User: A helical tyrosine with an arginine beside it marks this site on mitochondrial ATP synthase subunit O from Hemiselmis. How does the minibinder meet it?

The target is: MLRSALRTGRTLATQAGRRGMASEPTRIADALGGAKVTLPCPVYGVGGRYASALYVSASKAGVLDKVVAELKVFKDAYETQEDLKRFIKDPTLKRKAKADAMKQIMKNSDAVLKNFTGVLCDNGRMDQIEDVMSEFTKLMNAHNKQVFATVTTVYPLSAMEADAVREALQGFVKSDETLNITQEIDPEILGGMVCAVGDKRIDLSVLARIKELERAMEAAIA

The starting binder is: GNEEFNRRQNEAYREFLEDRLRRGRPPNPEAMRGYQDDFSIVRLEAQARGETPREALDEFERQLRRDPDPNARVFLEFVAVLRRRLDQ

Backbone model:
Amino acid sequence: MLRSALRTGRTLATQAGRRGMASEPTRIADALGGAKVTLPCPVYGVGGRYASALYVSASKAGVLDKVVAELKVFKDAYETQEDLKRFIKDPTLKRKAKADAMKQIMKNSDAVLKNFTGVLCDNGRMDQIEDVMSEFTKLMNAHNKQVFATVTTVYPLSAMEADAVREALQGFVKSDETLNITQEIDPEILGGMVCAVGDKRIDLSVLARIKELERAMEAAIA
Amino acid sequence: GNEEFNRRQNEAYREFLEDRLRRGRPPNPEAMRGYQDDFSIVRLEAQARGETPREALDEFERQLRRDPDPNARVFLEFVAVLRRRLDQ
């Protein structure tokens, strides 16, 4: 257990957090020029560590917005082009082959992003790019003061119900943050709702209640 | 440049690993991958500051020496091999 928020001075000793437990958040990255950079939110795992390095590097180089835009373009290509996704996930490709291909893909991108993806390839971590992009999105949402919530129900919410849900969820966001709510429909929850706000999940579904009763009945019979 | 340093880093890691295997004491592979990630992150930050890979190695070694995990001492063996090869 050498990677925790408290175990080290930054990346290795990341007091507080470095390599390590996926559950240990990364909260502070070493700053360029000697001052530490406070990340706008905690990030987790290997993907979070690399995402924090990209965020810090792009921020200090003054190209954060450019890198965000370029990474979004790559993310869209990654999600829509099965050949690209398969190539990146292929464990049989040598690191140099992936690195050379990524240089071409990123040839018109900012130097920070090009170097970053080269490092991922050199370390055999390019297959973690999904987690890296996910954690980087969390960093950018927090940087921009955006909190995203998903509300899952069996049926669409009425306007009155939607207003009530928004009002309730406002309690999970700070006054300077913008709450963005997406509604989803999932009949399999059987009723009630499931809310995901930032990193928190609140399951008030009928399905979750039934599962609780089933577990209680199984424990009583055993 | 970075490519030359990377080549020497790869060569040093192979030498380090071969030595550990010859002694019947293979390193923990997950811990070594974690320290490789950490070193790469230190290098990314150093490059953004206009610092050299050797300056990044200096900072990384300082971090390793403060690390209480026994695997940090194992990775310091790799660092010693890398420094020797870089000085040649």

Model: Mainly through its second helix. Binder D37 hydrogen-bonds to that tyrosine, target Y50, while binder D38 forms salt bridges with target R19 and R49. All structures and effects here come from a computational model of the interface, and none is confirmed by experiment.

User: What does the binder substitution V42A do?

Model: It is predicted to be neutral. V42, in helix 2, has no stable target contact, and alanine only grazes target L32. Binder S40 settles against target Y50, but the starting design remains the incumbent.

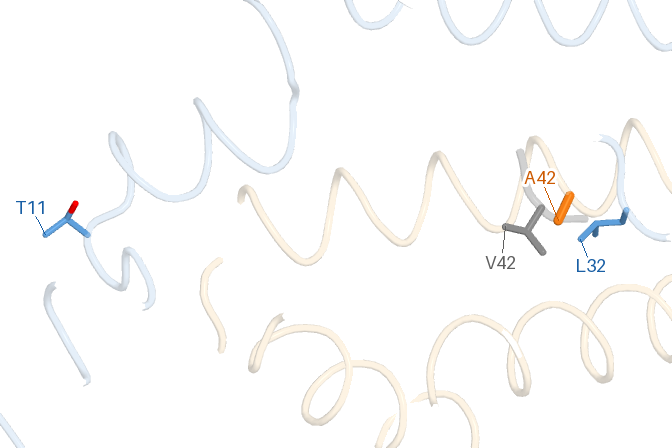
V42A near target T11 and L32, with the old side chain gray, the new one orange and target residues blue. Here and below, any dashes link polar atoms that lie close in one sampled model; only those that persist from model to model count as bonds in the text.

User: And D38Q?

Model: The calculation strongly disfavors it. The aspartate pairs with target R19 and R49, whereas with glutamine the model cannot place the binder reliably. A neutral amide cannot form salt bridges, so the charge probably helps anchor helix 2.

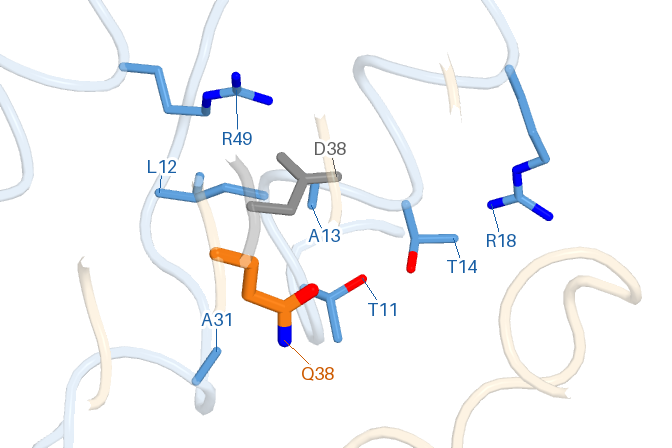
D38Q with target R18, A31 and R49.

User: What about E45V, further along that helix?

Model: This is computed to be favorable and becomes the incumbent. Glutamate only brushes target A29, D30 and L32, while valine nestles against target L32 and V56, a greasy surface that likely prefers an uncharged partner. The binder moves, bringing its V42 onto target A31 and breaking the salt bridge between its E3 and target K103.

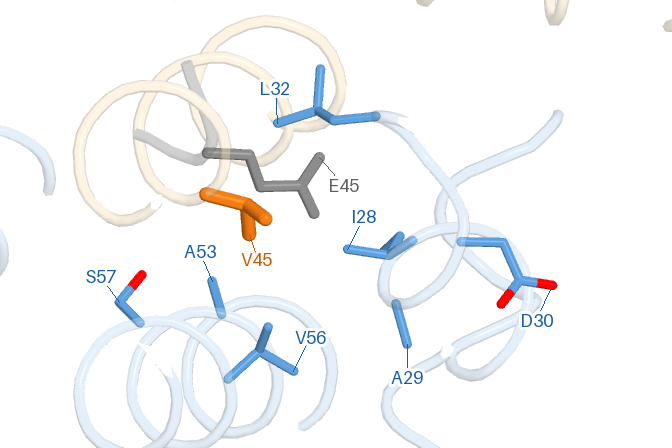
E45V among target D30, L32 and V56.

User: How does Y35R fare?

Model: It is predicted to be strongly deleterious, and no reliable placement emerges. Y35, in helix 2, has no persistent target contact in the incumbent, so contacts do not explain this. Added positive charge may be unwelcome near an arginine-rich site.

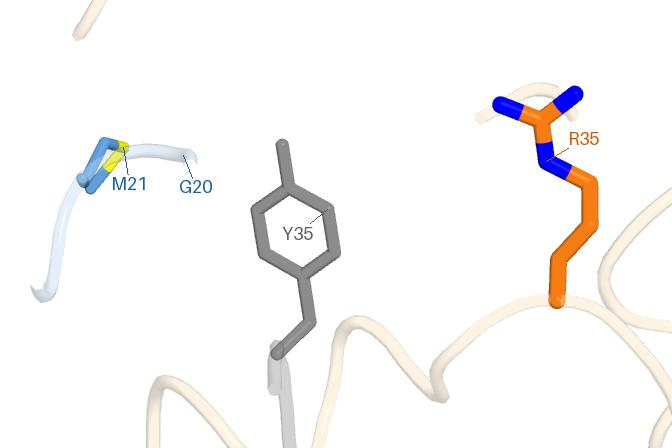
Y35R laid onto the earlier design's pose, near target G20 and M21.

User: What happens with V45T?

Model: It is disfavored by the calculation. Threonine keeps target V56 but trades L32 for A53, and binder V42 leaves target A31. The shape is similar, so swapping a methyl for a hydroxyl in nonpolar surroundings is the likely cost.

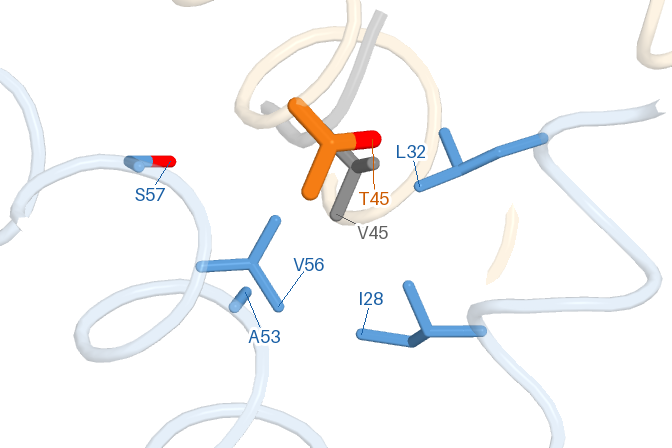
V45T with target L32, A53 and V56.

User: And L44F, next door?

Model: This round is predicted to be beneficial, giving a new incumbent. Leucine lies against target N115, F116 and V119; phenylalanine keeps these and also reaches target A53 and S57, apparently filling the space between target helices better. As the binder adjusts, its R33 hydrogen-bonds to the backbone of target N123 and its G34 backbone to target R49, though its V45 leaves target V56.

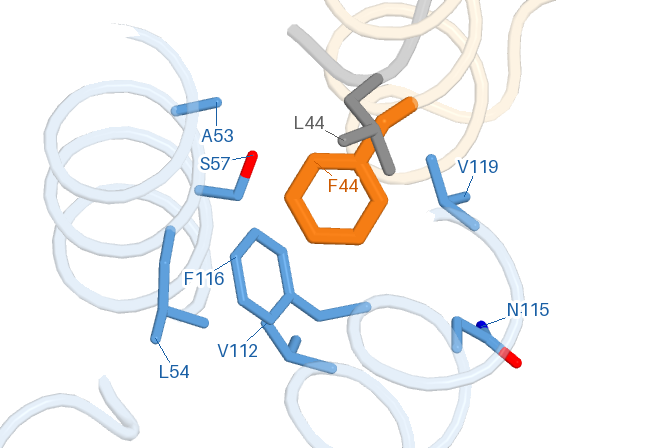
L44F among target A53, S57, N115, F116 and V119.

User: What does D37Q/Q63K do?

Model: The pair is computed to be highly unfavorable. D37 hydrogen-bonds to target Y50 and N123 and pairs with R125, while Q63, in helix 3, holds the backbone of target D30. The variant docks differently, with Q37 against target T153, Y155 and G192, and K63 without a lasting partner. Losing the aspartate's network is a plausible cause, but neither substitution is tested alone.

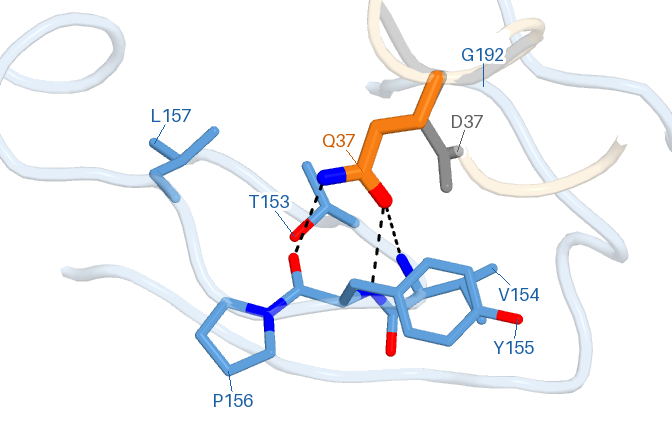
D37Q near target T153, Y155 and G192, with the old binder laid onto the new pose.

User: How about Q36S?

Model: It is strongly disfavored by the calculation. Q36, in helix 2, merely skims target N123, and serine makes no stable contact. The binder shifts, losing the links from its G34 to target R49, its A48 to target S57 and its Q63 to target D30. The residue's own contacts hardly explain this; serine's weaker helix preference might contribute.

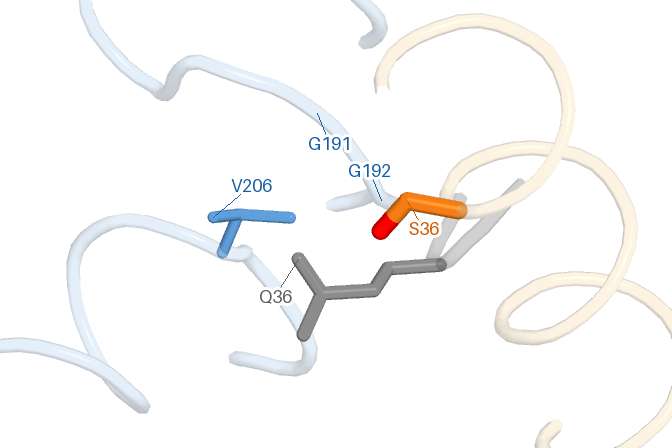
Q36S with target G191, G192 and V206, the old binder laid onto the new pose.

User: What comes of Y35K/R66Q?

Model: The combination is predicted to be severely deleterious. Y35 lightly touches target R27, and R66, in helix 3, lightly touches target D30, yet the variant has no dependable binding mode. The substitutions are not separated, though a positive residue at 35 echoes Y35R.

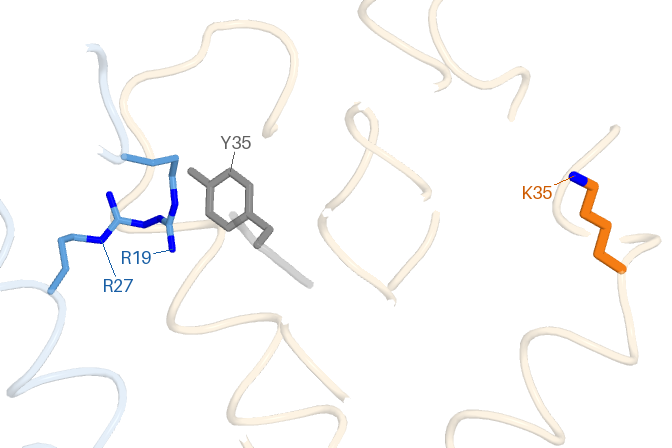
Y35K laid onto the earlier design's pose, near target R19 and R27.

User: And N6M, in helix 1?

Model: The predicted effect is neutral. Asparagine hydrogen-bonds to target D122, and methionine rests against it instead. Binder G34 loses its bond to target R49 and binder Q63 loosens against target D30, seemingly at little cost. The incumbent stays.

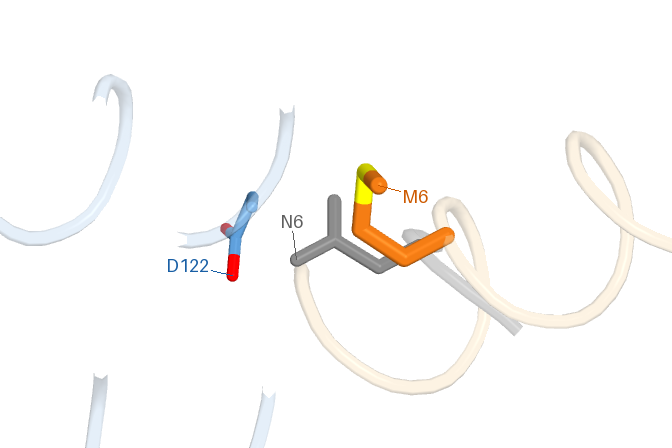
N6M beside target D122.

User: What about E3D/Q63W?

Model: The calculation finds little difference, so neither is kept. Position 3 has no regular target contact with either acid. Tryptophan gives up glutamine's hydrogen bond to the target D30 backbone and leans on target A31. Binder V42 gains target L32, while binder D38 loses a salt bridge with target R27, so gains and losses may cancel.

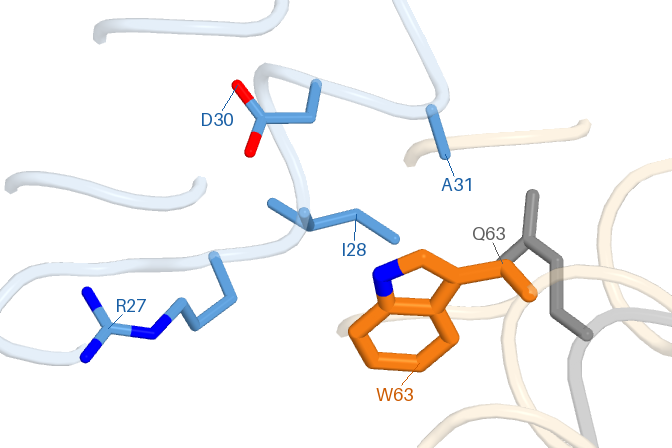
Q63W with target R27, D30 and A31.

User: How does R66S do?

Model: It is computed to be neutral and is not carried forward. Serine loses arginine's marginal contact with target D30, and binder Q63 lets go of that residue too. This suggests that helix 3's hold there is dispensable.

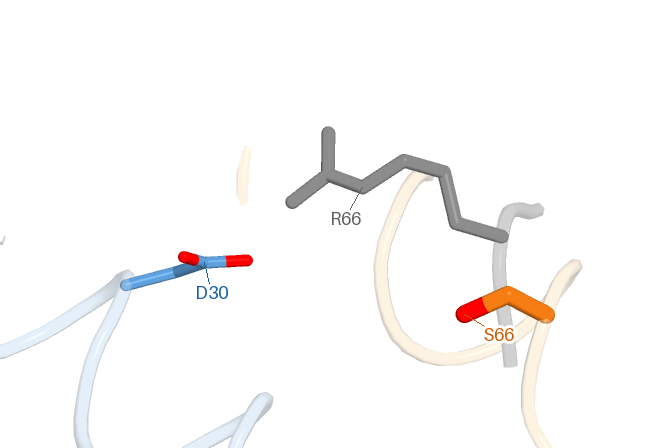
R66S near target D30.

User: And V42A/D69E?

Model: Together they are favored by the calculation and become the incumbent. Alanine only grazes target A31, where valine sat snugly. Loop residue D69 has no consistent contact, and the longer glutamate just reaches target R19. The binder shifts, and its G34 loses the bond to target R49. These contacts do not clearly explain the gain, and V42A's earlier neutral result comes from another background, so neither substitution gets sole credit.

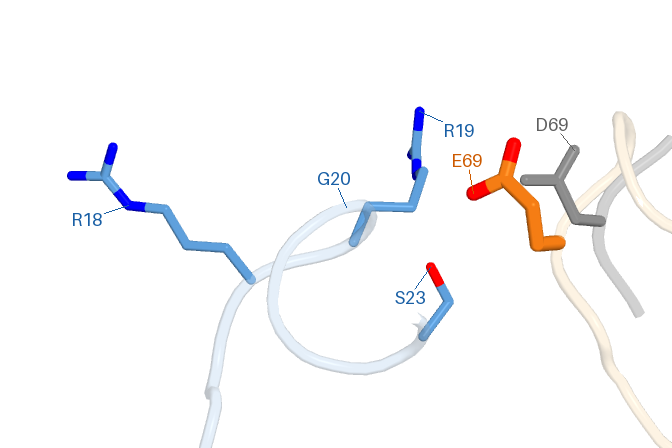
D69E near target R18, R19 and G20.

User: What does F44L/V45I do?

Model: It is predicted to be strongly deleterious. Leucine retains target A53, F116 and V119 but no longer packs against N115 or S57, though its backbone hydrogen-bonds to S57. Isoleucine exchanges valine's contacts with target L32 and A53 for V56. Binder Q47 gains a hydrogen bond to target N115. Losing the ring probably hurts, given L44F, but the bulkier isoleucine may share the blame.

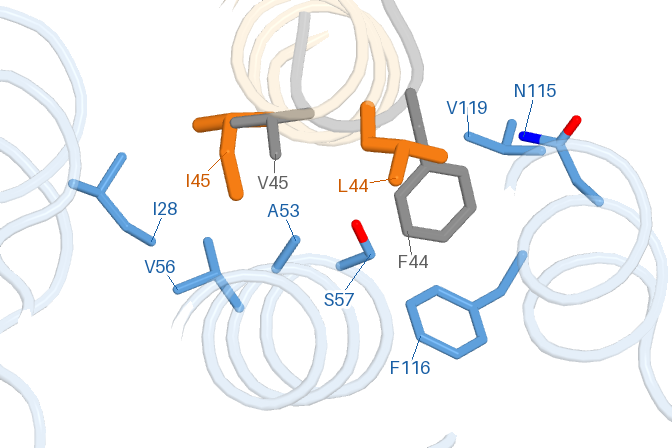
F44L/V45I with target A53, V56, S57, N115, F116 and V119.

User: And Y35W/A42G?

Model: This is computed to be neutral, leaving the incumbent in place. Tryptophan lies against target R27, where tyrosine has no firm contact, and glycine skims target A31 as alanine does. An aromatic replacement at 35 appears tolerated, at least in this pairing.

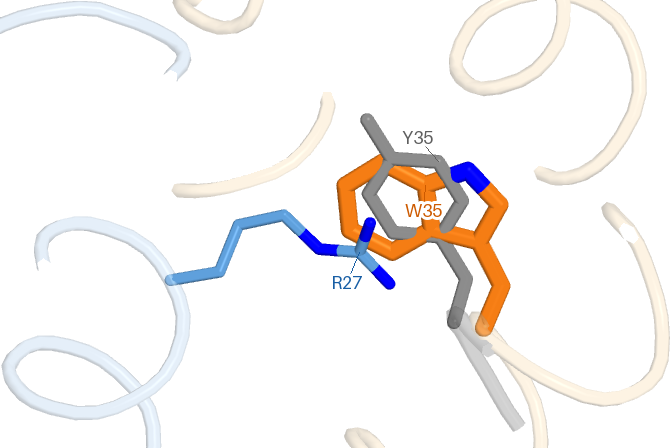
Y35W beside target R27.

User: Which design comes out best, and what does this target want?

Model: The best carries V42A/L44F/E45V/D69E and is strongly favored over the start, with a confidently predicted interface.

Its sequence is: GNEEFNRRQNEAYREFLEDRLRRGRPPNPEAMRGYQDDFSIARFVAQARGETPREALDEFERQLRRDPEPNARVFLEFVAVLRRRLDQ

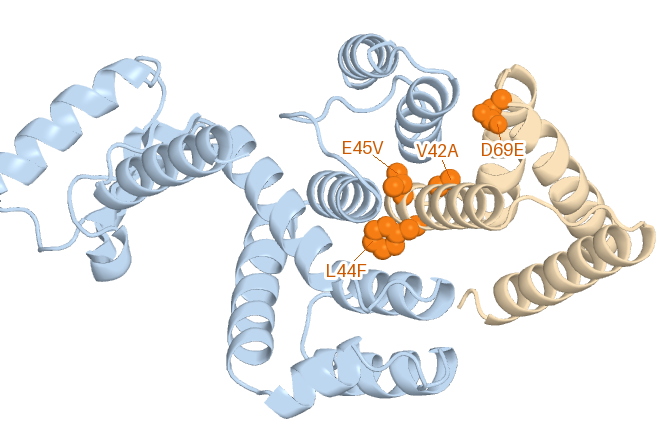
The final complex, with the target pale blue, the binder pale orange and side chains that differ from the start as orange spheres.

The predictions favor a second helix that is acidic at one end and nonpolar further along. Binder D37 engages target Y50 and R125, binder D38 pairs with target R49, and binder S40 hydrogen-bonds to target N123. Binder I41 covers target R49, Y50 and A53, although neither it nor S40 is varied here.

Beyond these, the calculation prefers phenylalanine at binder 44, spanning target A53, S57, N115, F116 and V119, and a compact hydrophobic valine at 45, against target L32 and A53. Binder positions 6, 42 and 66 look more permissive, and A42 with E69 is favored as a pair.

The predictions argue against neutralizing binder D38 and probably D37, putting polar side chains at 45, placing positive charge instead of an aromatic ring at 35, or shortening Q36 to serine, even though 35 and 36 make little direct contact.